# Reviewing nanobody substitutions against histone H1

The starting design is a 124-residue nanobody with no reliably predicted position on its target, histone H1 from Actinomycetota. All structures and binding outcomes here are computed, and none has been measured.

Target sequence, possibly a single domain: MTGRADEIVERLSVISDEIADLAIDSIREALRSGATARPAAEKRLTQARRAVEKAVDLLRGVEDEAANNG

Starting nanobody: QVQLQESGGGLVQAGGSLRLSCAASEHPRSIKALGWFRQAPGKEREFVAAIRIRSGNTYYADSVKGRFTISRDNAKRTQYLQMSSLKPEDTAVYYCAAGGPLLFEYNPDEVAYWGQGTQVTVSS

Backbone model:
Amino acid sequence: MTGRADEIVERLSVISDEIADLAIDSIREALRSGATARPAAEKRLTQARRAVEKAVDLLRGVEDEAANNG
Amino acid sequence: QVQLQESGGGLVQAGGSLRLSCAASEHPRSIKALGWFRQAPGKEREFVAAIRIRSGNTYYADSVKGRFTISRDNAKRTQYLQMSSLKPEDTAVYYCAAGGPLLFEYNPDEVAYWGQGTQVTVSS
């Protein structure tokens, strides 16, 4: 159980990092195009990243409860 | 309770080089990126460079691209900013930073920990 949750947390963390890369790419493209406002694509990508991070937090909460309860 | 300590700042002539170092007291899992910001007198703090811990991907402000290189040594919990072809416009207090994965010029709110700053002065 714990090892499988740790593996899932790691995979989600990698995915979160990849989504962050896409958000950064969106910002850089907007700047090259002369935009002055936060791009809509970056906003959605950041929302997606934070949703994945929330899933990671919840999975770590499950691990913490298992570790604390005998 | 990560503490970041910068070193390597100083006075240098235009065209010269400096290497800044930043040692961290620990690396909690919540830190996903390391970086540098700077603040010139009378100006707001601005992004300089960042490196993502997992991927090693690097990001630079346009004003320093091609002249500055960020790197890290995980074993020593230290990040570095190699500065070359320095200009008087690079004069600022340089701050080491650690935080989330969007630690770059667009979203400084991703910074969880700041260093105390080190002065870099580039004379003409």

Residues are numbered sequentially along each chain, not by an antibody scheme. Substitutions always belong to the binder, whose binding loops are CDR1, CDR2 and CDR3. Each variant is built from the best design so far and compared with it.

## L102D

Leu102 in CDR3, which has no established target partner, becomes a negatively charged aspartate. The variant ranks lower. Its placement is also uncertain, so contacts cannot explain the drop.

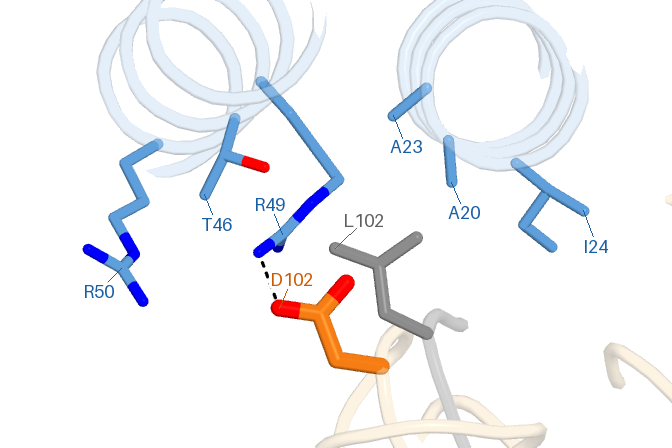
L102D, with the old side chain gray, the new one orange, and target residues including Ile24, Arg49 and Arg50 blue. In every panel, a dashed line is a polar contact in that particular model; some don't hold up in repeat predictions, and the text doesn't count them.

## R29I

In CDR1, hydrophobic isoleucine replaces Arg29, whose contacts are unknown. The ranking is about the same. The binder still has no settled position, and the substitution is not kept.

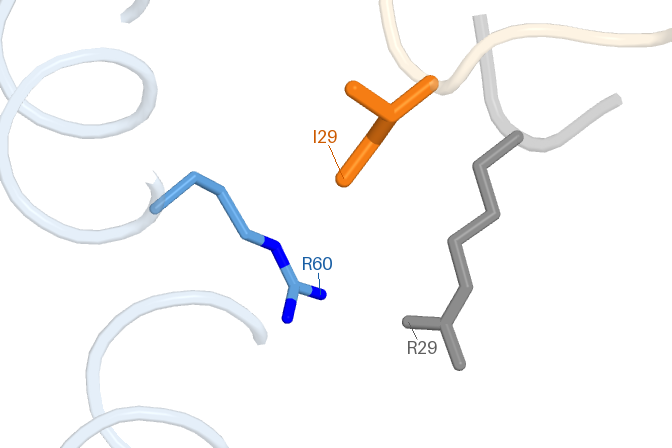
R29I beside target Arg60.

## R54S+Y59F+F104L

This variant shortens Arg54 and removes the Tyr59 hydroxyl in CDR2, and trades the Phe104 ring in CDR3 for leucine. None has a defined contact. It ranks lower, with no dependable structure to show why.

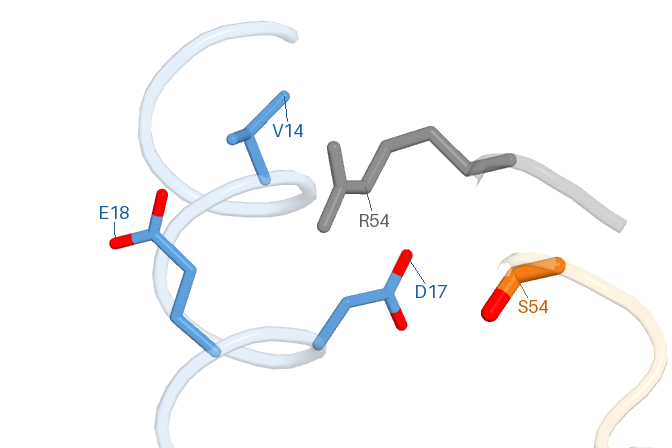
R54S with target Val14, Asp17 and Glu18.

## N57S

Asn57 in CDR2, also without a known partner, becomes a smaller polar serine. The variant ranks roughly level with the start. Placement remains unresolved, and asparagine stays.

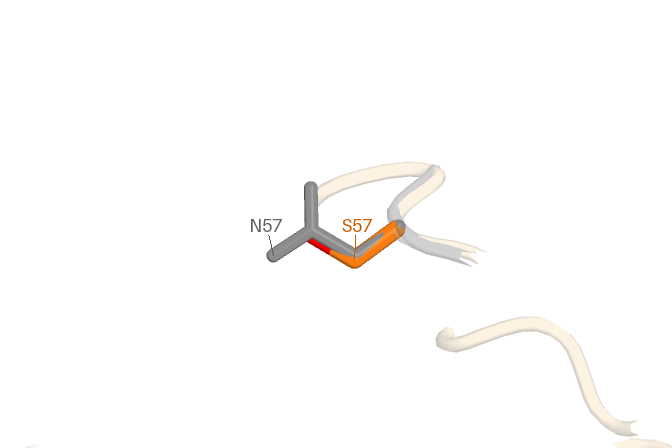
N57S, with the old binder overlaid on the new pose and no target residue close enough to draw.

## R52S

Serine replaces the long, positive Arg52 in CDR2, whose contacts are undefined. The result ranks lower. Arginine may contribute something useful, though neither model is reliable enough to say what.

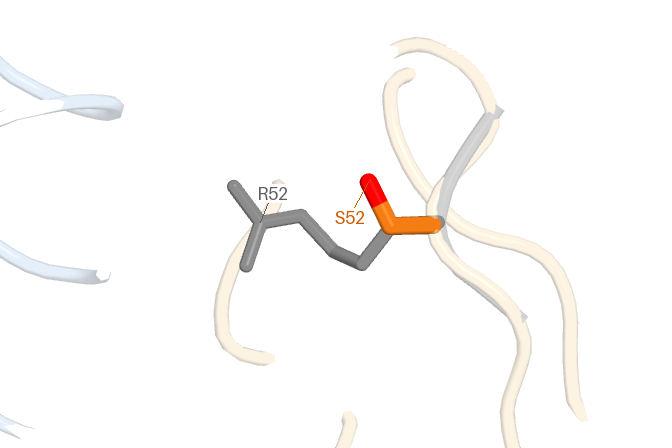
R52S, with the old binder overlaid on the new pose and no target residue within drawing range.

## R29Y+K32R+E110R

Still on the unplaced starting design, Arg29 and Lys32 in CDR1 become tyrosine and arginine, while Glu110 in CDR3 becomes arginine. This variant ranks higher and becomes the best design so far.

The binder now has a defined position on the target's helices. Its Tyr29 lies against target Ser13, Glu53, Val56 and Arg60, hydrogen bonding to Glu53. Its Arg32 forms salt bridges with target Asp17 and Glu53 and a hydrogen bond to the Ser13 backbone, a spread that suits arginine's broad, charged tip. Binder Arg110 makes no lasting contact, so the CDR1 pair is the likelier explanation, although no substitution is isolated.

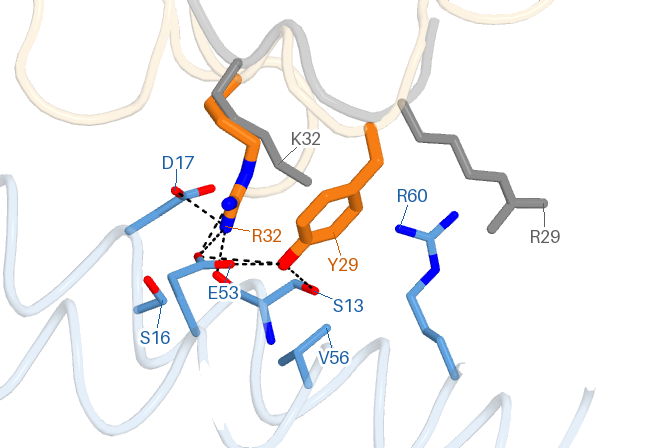
R29Y+K32R among target Ser13, Asp17, Glu53, Val56 and Arg60.

## Y29D+Y106D

Aspartates replace Tyr29, with its contacts around target Val56, and CDR3's Tyr106, which rests on target Ile27 and Leu31. The variant ranks far lower and loses its defined position. Short, charged side chains probably cannot replace aromatic packing, though either substitution could dominate.

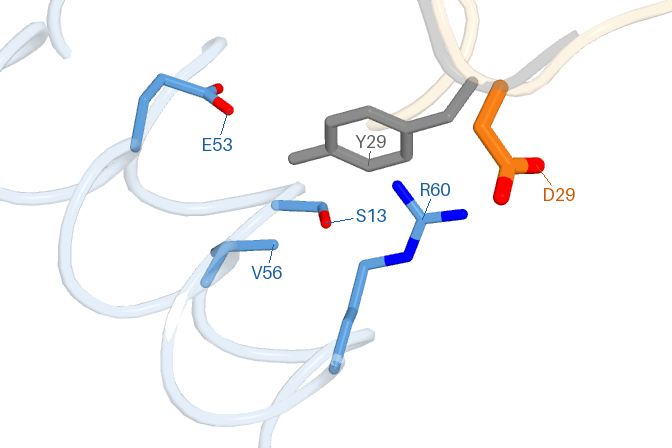
Y29D overlaid on the earlier pose, with target Ser13, Glu53, Val56 and Arg60.

## R54Y+Y59E

Binder Arg54 lies along target Glu10, Ser13 and Val14, with a salt bridge to Glu10 and a hydrogen bond to Ser13. Binder Tyr59 hydrogen bonds to target Asp21 and touches Ile24. With tyrosine at 54 and glutamate at 59, the design ranks higher, and both are carried forward.

The pose shifts. Tyr54 covers the same patch and adds a backbone hydrogen bond to target Asp17, while Glu59 forms a salt bridge with target Arg28. Binder Arg52 now presses against target Asp21, and binder Ser55 gains packing and a backbone hydrogen bond with Asp17. The benefit plausibly comes from reseating CDR2 as a whole.

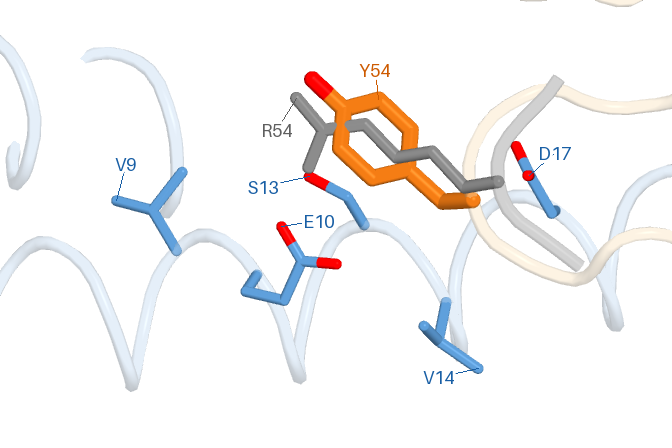
R54Y with target Glu10, Ser13, Val14 and Asp17.

## L102E

Leu102, which has no persistent target contact, becomes glutamate. The variant ranks higher and is kept. Glu102 finds no steady partner either, and binder Pro101 loses contact with target Arg49, so the contacts do not explain the gain. Aspartate here lowered the starting design's rank, which cautions against a simple charge rule.

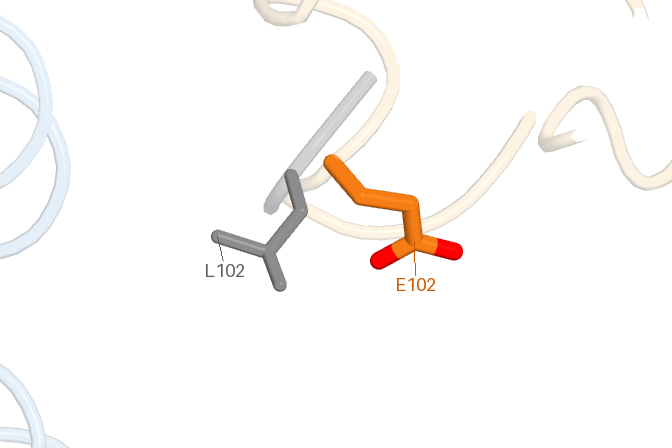
L102E, with no target residue near enough to show.

## Y29F+R52K+Y106R

Tyr29, touching target Ser13, Val56 and Arg60 and hydrogen bonded to Ser13, loses its hydroxyl. Lysine replaces Arg52, which lies over target Asp17, Ala20 and Asp21 and forms a salt bridge with the last. Arginine replaces Tyr106, now packed against and hydrogen bonded to target Arg28.

The combination ranks far lower and cannot be placed reliably. Lost hydrogen bonds, lysine's smaller charged tip or repulsion from target Arg28 could each contribute.

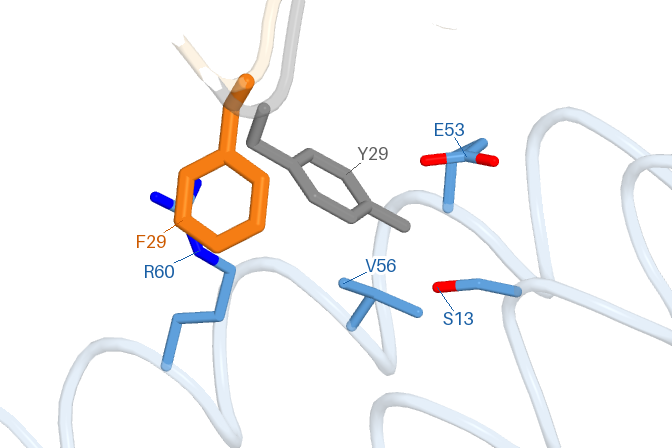
Y29F overlaid on the earlier pose, near target Ser13, Glu53, Val56 and Arg60.

## Y29R+Y54R+E59Y

The starting residues return in place of Tyr29 (on target Ser13, Val56 and Arg60), Tyr54 (on Ser13, Val14 and Asp17) and Glu59 (paired with Arg28). This design ranks far lower.

In a shifted pose, binder Arg29 sits against the like-charged target Arg60. Arg54 pairs with target Glu10, and Tyr59 hydrogen bonds to target Asp21. Binder Ser55 loses target Asp17, and binder Arg52 leaves Ala20. Repulsion and poorer CDR2 seating may outweigh the new salt bridges, which also join binder Arg52 and Glu105 to target Asp17 and Arg28, respectively.

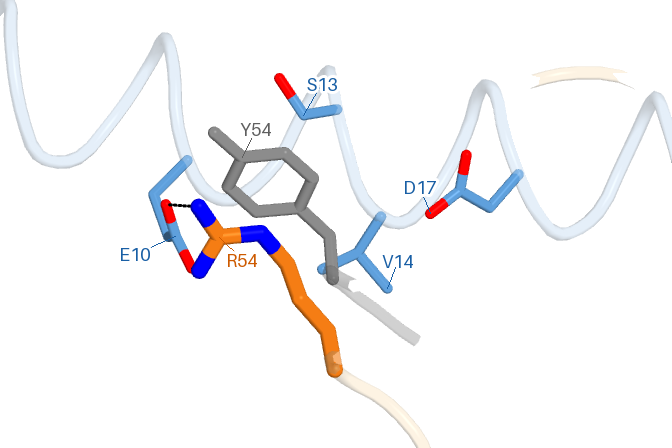
Y54R with target Glu10, Ser13, Val14 and Asp17.

## R52N+S55N+F104I

Asparagines replace Arg52, paired with target Asp21, and Ser55, close against target Asp17. Isoleucine replaces Phe104, whose backbone hydrogen bonds to target Arg28. The variant ranks far lower, with no trustworthy pose. Losing the salt bridge is one plausible cause, and crowding at position 55 is another.

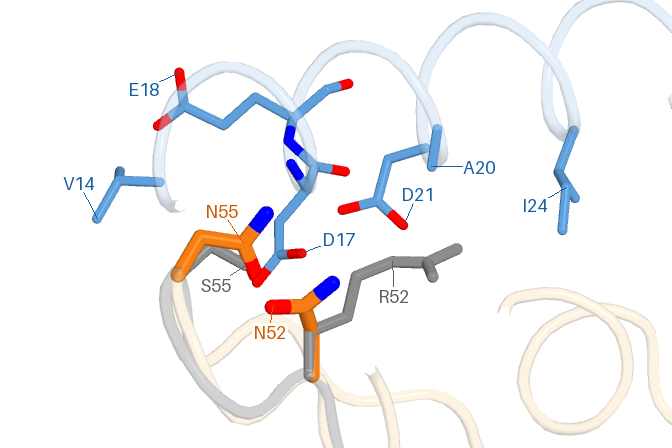
R52N+S55N overlaid on the earlier pose, with target Asp17, Ala20 and Asp21.

## R52L+I53R+S55Y

Leucine removes Arg52's charge from beside target Asp21. Binder Ile53, which only grazes target Asp17, becomes arginine, and Ser55, resting on that aspartate, becomes tyrosine. Together they rank far lower, and placement becomes uncertain. Leucine cannot form a salt bridge, and tyrosine may be too bulky here.

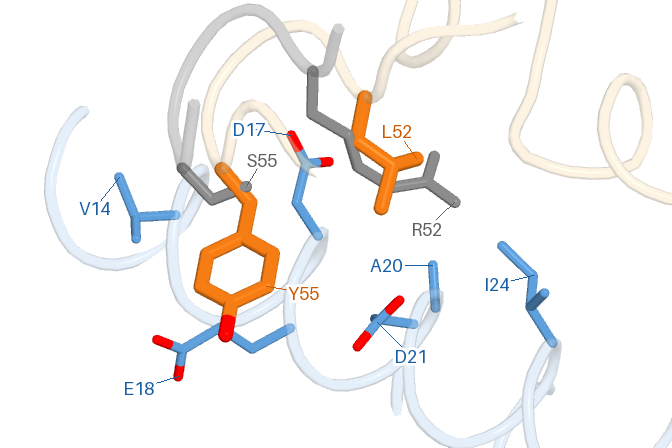
S55Y+R52L near target Asp17, Glu18, Ala20 and Asp21.

## R32S+Y54I

Serine replaces Arg32, which links target Asp17 and Glu53, and isoleucine replaces Tyr54 over target Ser13 and Val14. The result ranks far lower and has no clear position. Serine presumably cannot span the acidic pair, though the lost ring may also matter.

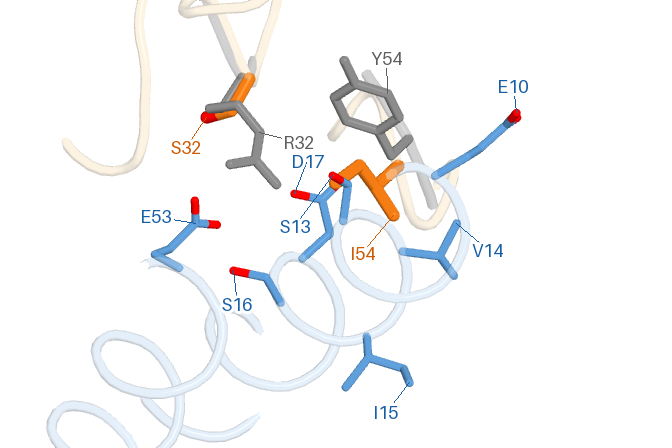
Y54I+R32S overlaid on the earlier pose, with target Ser13, Val14, Asp17 and Glu53.

## R52I+I53P+Y54M

Isoleucine, proline and methionine replace Arg52, Ile53 and Tyr54, a stretch that meets the target helix from Ser13 to Asp21. The variant ranks far lower, and its contacts cannot be assigned. Besides the lost charge and ring, proline may distort the CDR2 backbone.

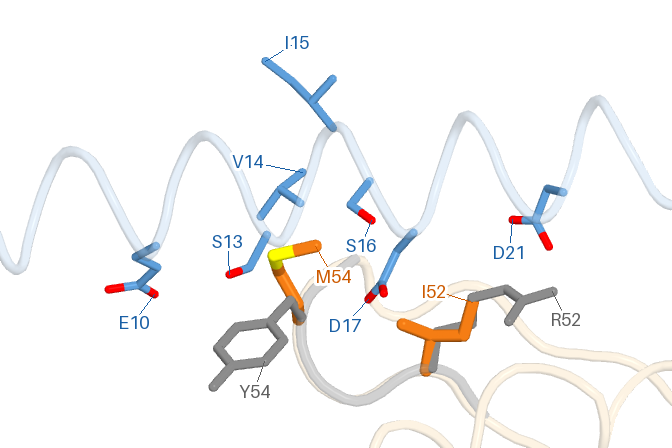
Y54M+R52I overlaid on the earlier pose, with target Ser13, Val14, Asp17 and Asp21.

## N57S

Serine again replaces Asn57, which now touches and hydrogen bonds to target Asp21. The ranking is essentially unchanged, and the substitution is not kept. Ser57 retains the hydrogen bond without the packing, suggesting that the packing adds little.

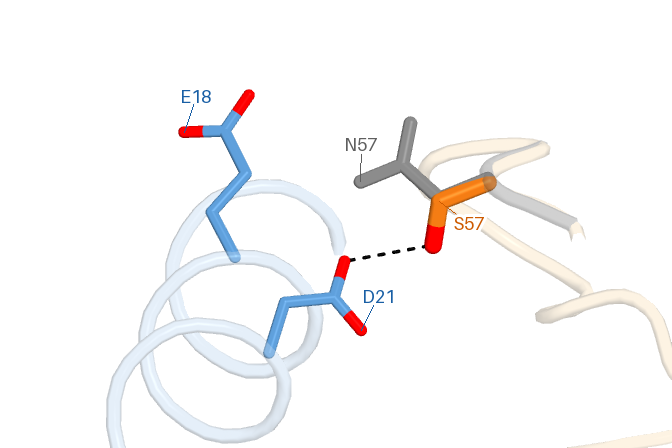
N57S beside target Glu18 and Asp21.

## Y29Q+R32H+S55Y

Glutamine replaces Tyr29 on target Ser13, Val56 and Arg60, histidine replaces Arg32 between target Asp17 and Glu53, and tyrosine replaces Ser55 against Asp17. This variant ranks far lower and lacks a settled pose. Shorter, mostly neutral histidine is probably a poor partner for the acids, but its effect cannot be separated from the others.

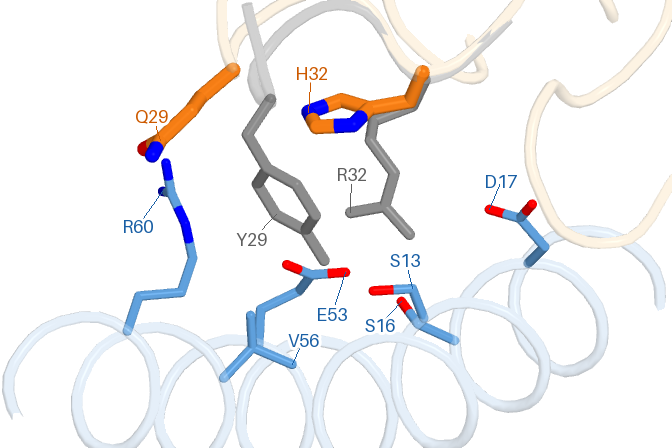
Y29Q+R32H overlaid on the earlier pose, with target Ser13, Asp17, Glu53 and Arg60.

## I53V+S55A+N57S

Ile53, at the edge of target Asp17, shrinks to valine. Ser55, against the same aspartate, becomes alanine, and Asn57, on target Asp21, becomes serine. The variant ranks higher and is the new best design so far.

Val53 still only brushes Asp17, Ala55 keeps the packing and backbone hydrogen bond without needing a hydroxyl, and Ser57 still bonds to Asp21. These similar contacts leave the gain unexplained. Since N57S alone was neutral, position 53 or 55 is probably involved.

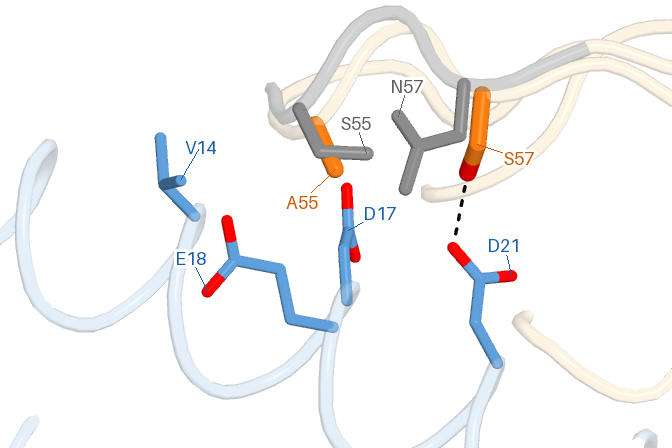
S55A+N57S with target Val14, Asp17, Glu18 and Asp21.

## R52F+S57V+F104W

Phenylalanine and valine replace Arg52 and Ser57, both polar partners of target Asp21, while tryptophan replaces Phe104 on target Ile24. The design ranks far lower, and no reliable pose emerges. Leaving Asp21 facing nonpolar side chains is a likely cost, and the larger ring may also fit poorly.

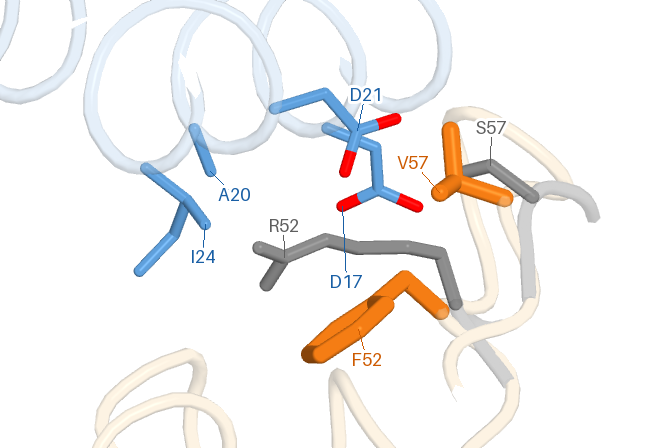
R52F+S57V overlaid on the earlier pose, with target Asp17, Ala20, Asp21 and Ile24.

## The final design and what the target favors

The best design overall carries R29Y+K32R+I53V+R54Y+S55A+N57S+Y59E+L102E+E110R. It ranks far higher than the start, and its interface is predicted with moderate confidence.

Final sequence: QVQLQESGGGLVQAGGSLRLSCAASEHPYSIRALGWFRQAPGKEREFVAAIRVYAGSTEYADSVKGRFTISRDNAKRTQYLQMSSLKPEDTAVYYCAAGGPELFEYNPDRVAYWGQGTQVTVSS

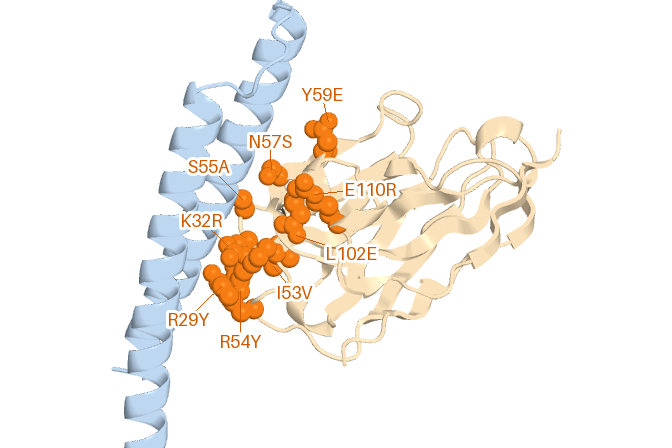
The final complex, with the target pale blue, the binder pale orange and side chains that differ from the start as orange spheres.

The predictions favor binder arginines at 32 and 52, facing the target's acidic Asp17, Glu53 and Asp21. They also favor tyrosine at 29, hydrogen bonding to target Ser13 and Glu53 while covering Val56 and Arg60, and at 54, over target Glu10, Ser13 and Val14. A small residue suits position 55 against target Asp17, and a hydrogen bond donor suits 57 beside Asp21. Farther along, binder Glu59 and Tyr106 engage target Arg28, and binder Phe104 covers target Ile24. Glutamate at 102 is favored without an evident contact.

The predictions disfavor variants that replace either arginine, remove the interface tyrosines, enlarge position 55 or put positive charge beside target Arg28 or Arg60. Most of that evidence comes from combined substitutions, so the overall pattern is better supported than any single-position rule.